Side-chain changes in a minibinder for a group II intron maturase protein

The target is a group II intron maturase-specific domain-containing protein from Bacillota.

Target sequence: MDKSKRASERLLESSTRYLEEKLKELSSRKLCQSIKPSLERIKVYARGWLNYYGIVSMKSNMNDVNGWLYHRIRMCIWKQWKRVRTRYRNLMSMGVPKDLAWKAANSRRGYWFTTHTVVMNMAMTKERLINSGFYDLASAYQSVHVNY

Starting binder sequence: GEELSEEEREELEAELEELRRRIGVAHRKMTAALAEWRAHIAAVFQRFKEAEEEITDEQSDEPPDISTDLYWKWARNKFHYNYLKQQYAELAQ

Every structure and outcome here is predicted by computer, and none is measured in an assay.

Round 1: What does Thr68→Ser + Gln87→Arg do in the binder's second helix?

Result: Predicted binding is essentially unchanged, and the starting design remains the incumbent, the best so far. Lacking threonine's methyl group, Ser68 still touches target Trp68 but loses target Lys24. Arg87 brings a positive charge near target Lys5, while binder Asp65 gains a salt bridge to target Arg72. Gains and losses may cancel.

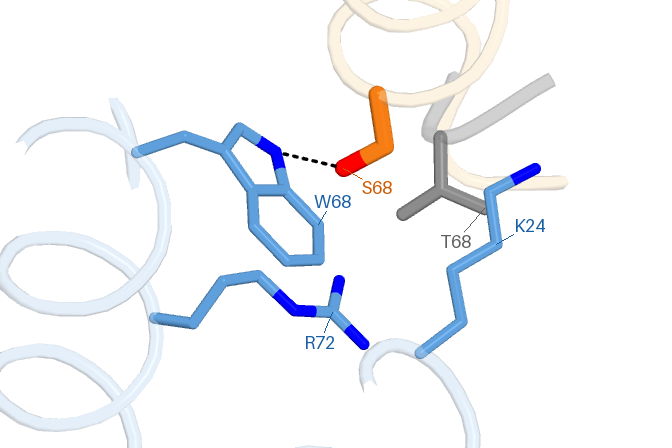
Thr68→Ser, with the old side chain gray, the new one orange, and target Lys24, Trp68 and Arg72 blue. Only one of the repeated predictions is pictured each time, with dashes for its possible hydrogen bonds; some don't hold up in repeat predictions, and the text doesn't count them.

Round 2: How does Asp69→Tyr + His80→Tyr fare in the same helix?

Result: Predicted binding is greatly reduced, with no reliable placement on the target. In the incumbent, Asp69 pairs with target Lys24 and His80 hydrogen-bonds to target Glu9. Losing the charge pair or adding bulky rings could be responsible.

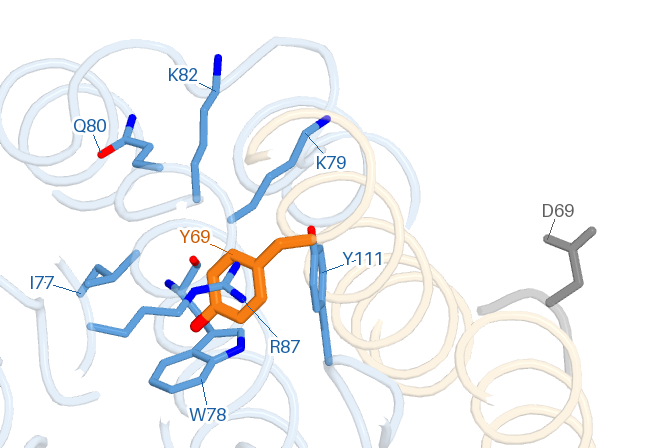
Asp69→Tyr overlaid on the incumbent's pose, with target residues including Trp78, Lys79 and Tyr111.

Round 3: What about Asp57→Ile + Gln87→Ala, toward opposite ends of that helix?

Result: The predicted effect is strongly negative. Asp57 has no consistent target partner and Gln87 only grazes target Lys5, so the contacts do not explain this loss.

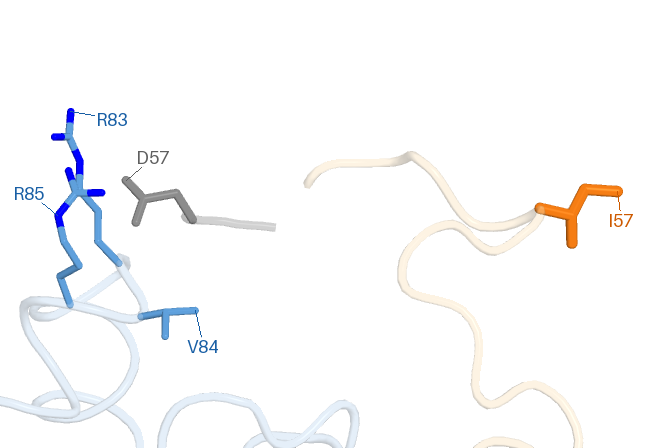
Asp57→Ile overlaid on the incumbent's pose, with target Arg83, Val84 and Arg85.

Round 4: What follows from Glu54→Asn + Leu84→Gly, in the binder's loop and second helix?

Result: Predicted binding drops sharply. Glu54 makes no lasting contact, and Leu84 merely brushes target Glu9. Flexible glycine may destabilize the helix, though neither change is tested alone.

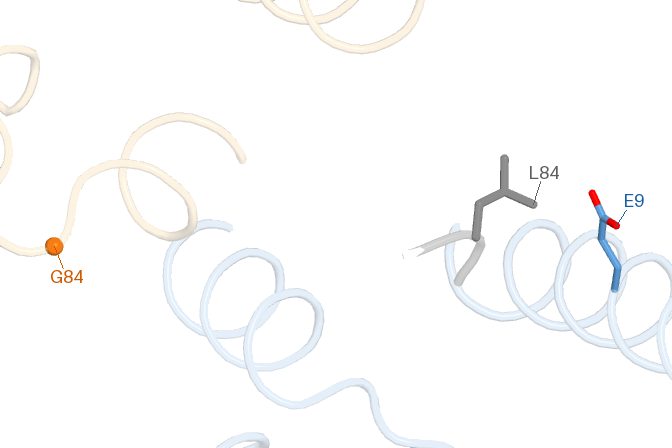
Leu84→Gly overlaid on the incumbent's pose, with target Glu9.

Round 5: How does the second helix respond to Phe79→Met + Asn82→Gln?

Result: Predicted binding is much reduced, and the bound arrangement becomes uncertain. The incumbent's Phe79 nestles among target Thr16, Met58, Asn61, Met62 and Val65, while its Asn82 hydrogen-bonds to target Asn61. Methionine may fill this largely nonpolar pocket less well, or glutamine may be too long for the bond.

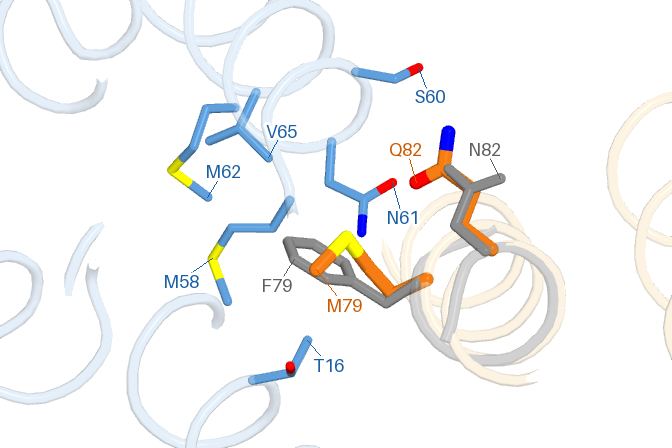
Phe79→Met + Asn82→Gln overlaid on the incumbent's pose, with target residues including Met58, Asn61 and Met62.

Round 6: What does Ile41→Asn do in the binder's first helix?

Result: It has a large negative predicted effect. Ile41 rests against target Trp112, and a polar amide plausibly weakens that hydrophobic contact in this design. The variant's placement is too uncertain to check.

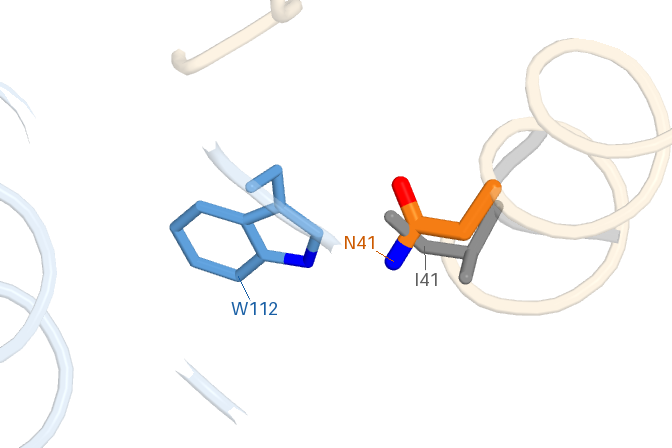
Ile41→Asn overlaid on the incumbent's pose, with target Trp112.

Round 7: And Ala51→Ser, in the binder's loop?

Result: Predicted binding falls steeply. The change adds only a hydroxyl at a position with no regular target partner, so the contacts offer no explanation.

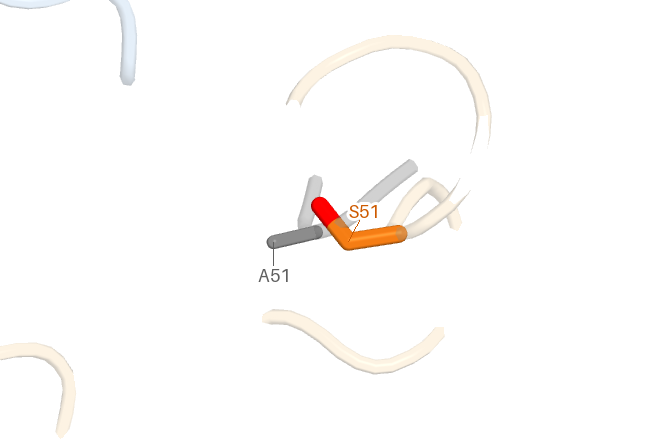
Ala51→Ser, with no target residue near enough to draw.

Round 8: What comes of Asp61→Tyr + Pro63→Ala, early in the second helix?

Result: Predicted binding is improved, and both changes enter the incumbent. Asp61 only skims target Tyr111, whereas Tyr61 lies against target Arg108. Ala63 keeps proline's contact with target Gly110 but not Tyr111. Binder Asp65 replaces Glu62 as the partner of target Arg29, and binder Glu52 loses its salt bridge to target Arg109. Aromatic rings pack well against arginine, and alanine suits helices better than proline, so either change could contribute.

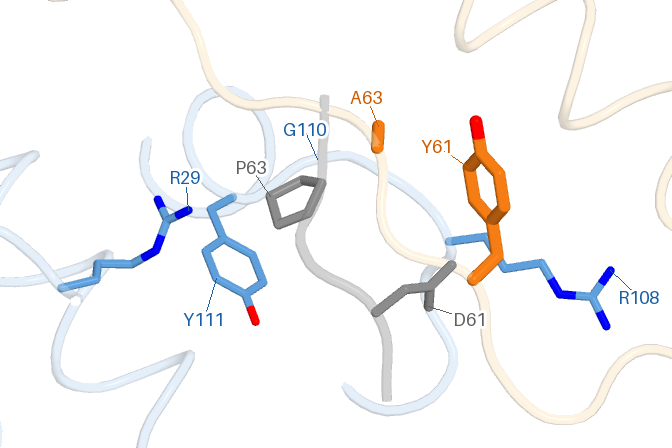
Asp61→Tyr + Pro63→Ala, with target Arg29, Arg108, Gly110 and Tyr111.

Round 9: How does His80→Arg fare farther along that helix?

Result: Predicted binding stays about level, so the change is not kept. Histidine's hydrogen bond to target Glu9 gives way to salt bridges with target Glu9 and Glu13. The cost of desolvating and ordering arginine may offset the attraction.

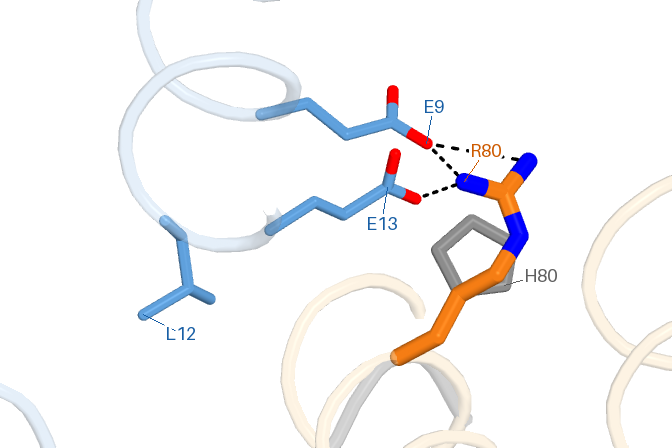
His80→Arg, with target Glu9, Leu12 and Glu13.

Round 10: What happens with Ala63→Ile + Phe79→Ser, both in the second helix?

Result: The predicted effect is heavily negative, leaving no dependable model of the complex. Small, polar serine probably cannot replace Phe79 against target Met62 and Val65. Branched isoleucine may also crowd the spot where Ala63 meets target Gly110.

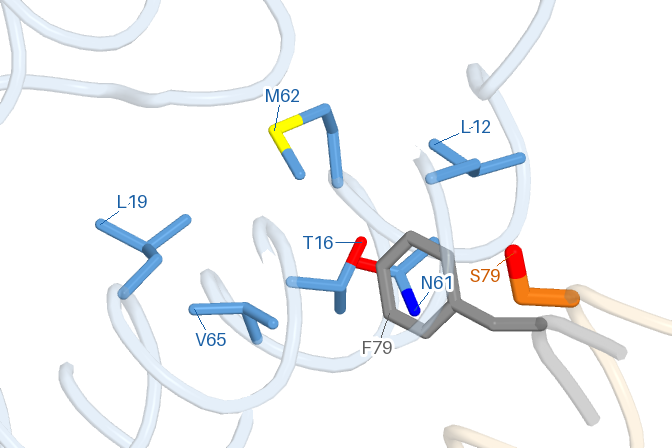
Phe79→Ser, with target residues including Thr16, Met62 and Val65.

Round 11: What about Arg22→Val + Leu91→Met, one in each binder helix?

Result: Predicted binding is far weaker. Arg22 forms a salt bridge with target Glu9 that valine cannot make, while Leu91 scarcely reaches target Lys5. The lost charge is a plausible cause, but the methionine cannot be excluded.

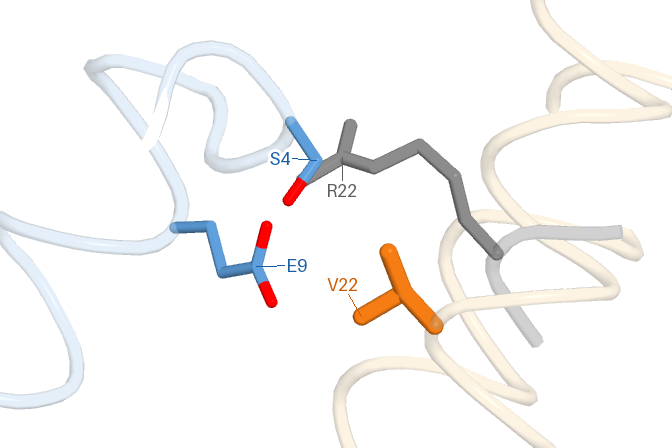
Arg22→Val, with target Ser4 and Glu9.

Round 12: What does Thr56→Ser + Asn82→Tyr do in the loop and second helix?

Result: Predicted binding is severely reduced. Thr56 has only a glancing contact with target Arg108, but Asn82 hydrogen-bonds to target Asn61. Tyrosine, like glutamine earlier, may be too large to preserve that bond, although both are tested alongside another change.

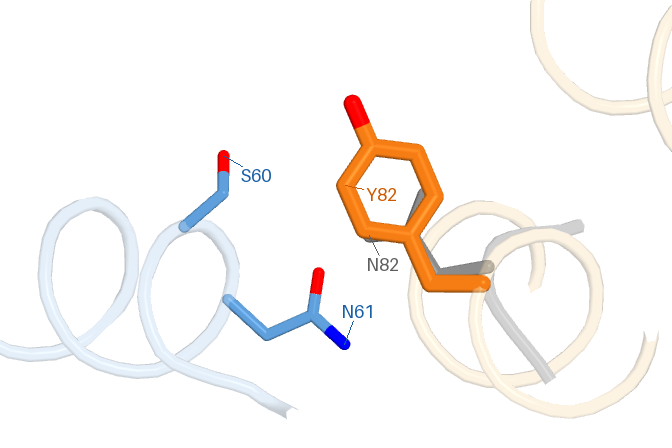
Asn82→Tyr, with target Ser60 and Asn61.

Round 13: How does Phe79→Tyr + Leu91→Met play out in the second helix?

Result: The predicted effect is strongly negative, and the binder's position is unresolved. Tyrosine would add a hydroxyl near target Met62 and Val65, where burying it could be costly. However, Leu91→Met also appears in round 11 and may contribute to both losses.

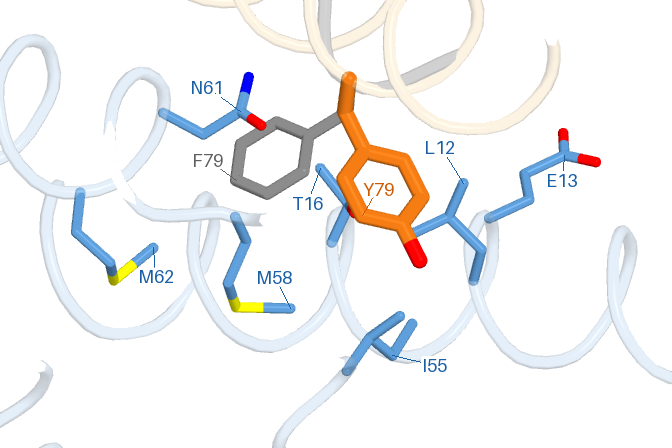
Phe79→Tyr overlaid on the incumbent's pose, with target residues including Thr16, Met58 and Met62.

Round 14: What follows from Pro64→Glu, early in the second helix?

Result: The predicted effect is positive, and Glu64 joins the incumbent. Proline has no steady partner here, whereas glutamate forms a salt bridge with target Arg72 and lies against target Met75 and Trp112. Binder Val44 and Phe45 also gain contact with that tryptophan, while some packing on target Arg108 and Arg109 is lost. The gain may reflect both the charge pair and a more regular helix.

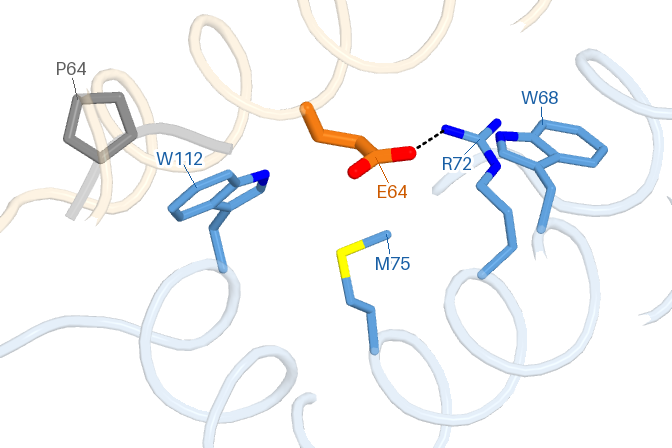
Pro64→Glu with the old binder overlaid on the new pose, beside target Trp68, Arg72, Met75 and Trp112.

Round 15: What does Glu15→Leu + Arg76→Asp do across the two helices?

Result: Predicted binding is reduced. Arg76 lies along target Thr16 and Arg17 and pairs with target Glu20. The shorter Asp76 pairs with Arg17 instead, but loses the packing and puts a negative charge near Glu20, probably a poor trade. Leu15 also keeps little of glutamate's contact with target Met1.

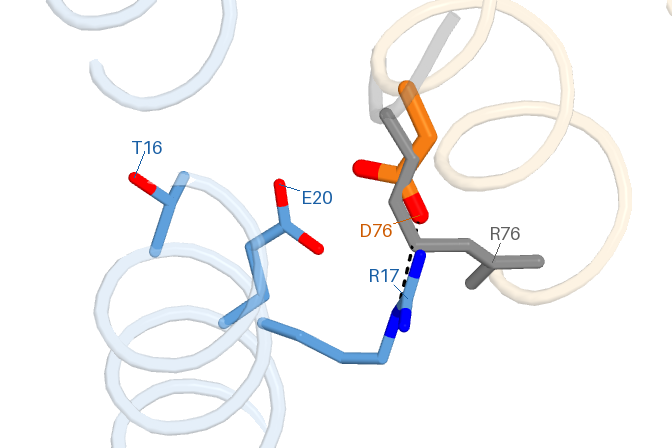
Arg76→Asp, with target Thr16, Arg17 and Glu20.

Round 16: How does Ile41→Asn + Tyr71→Phe fare, again one in each helix?

Result: Predicted binding improves, and both changes are kept. Tyr71 hydrogen-bonds to the backbone of target Asp64 and Val65; Phe71 packs against those residues instead and retains target Trp68. Asn41 still touches target Trp112 but loses His116. Ile41→Asn alone is very costly in round 6, so Phe71 may compensate, or the contacts since added around target Trp112 may make isoleucine dispensable.

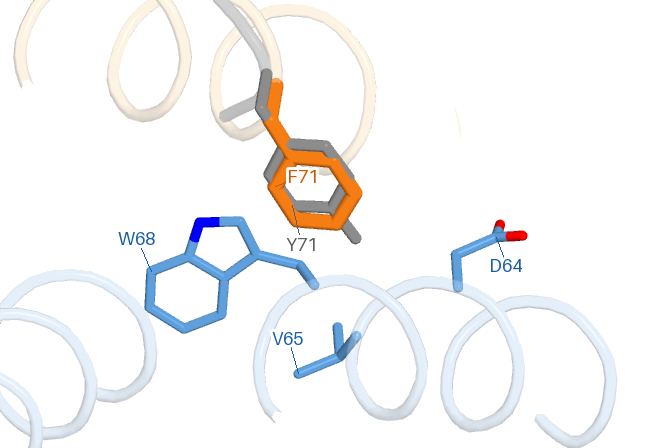
Tyr71→Phe, with target Asp64, Val65 and Trp68.

The best design overall carries Ile41→Asn + Asp61→Tyr + Pro63→Ala + Pro64→Glu + Tyr71→Phe, and its predicted binding is greatly improved over the start.

Final binder sequence: GEELSEEEREELEAELEELRRRIGVAHRKMTAALAEWRAHNAAVFQRFKEAEEEITDEQSYEAEDISTDLFWKWARNKFHYNYLKQQYAELAQ

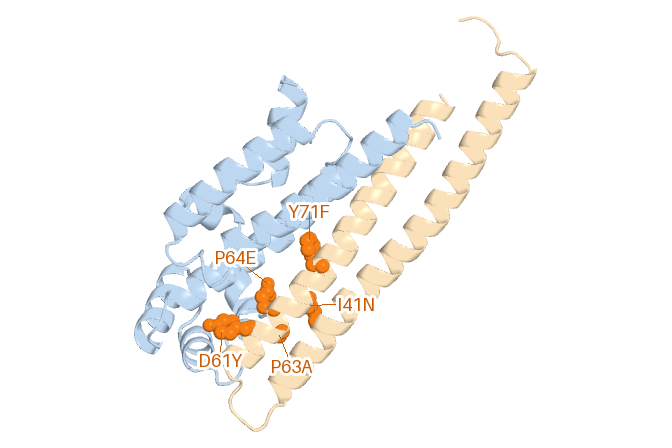
The final complex, with the target pale blue, the binder pale orange and side chains that differ from the start as orange spheres.

What does this target want? The predictions favor aromatic side chains on two surfaces. Binder Phe71, Trp72, Phe79 and Tyr83 cover the target helices bearing Leu12, Met62, Val65 and Trp68, while binder Phe45 and Phe48 meet target Trp112 and Phe113. Glutamate at binder position 64, reaching target Arg72 and Trp112, is the only gain traced to a single change. Tyrosine at binder position 61 and alanine at 63 are favored as a pair.

Around this packing, the favored designs keep complementary charges: binder Arg22, Asp69 and Arg76 face target Glu9, Lys24 and Glu20, respectively. They also keep the short amide of binder Asn82 beside target Asn61, while binder position 80 accepts histidine or arginine.

The predictions disfavor variants that replace binder Phe79, enlarge Asn82, remove those charges or put glycine in the second helix, although each warning rests on paired changes. Even positions without target contacts deserve care, as the large predicted cost of Ala51→Ser shows.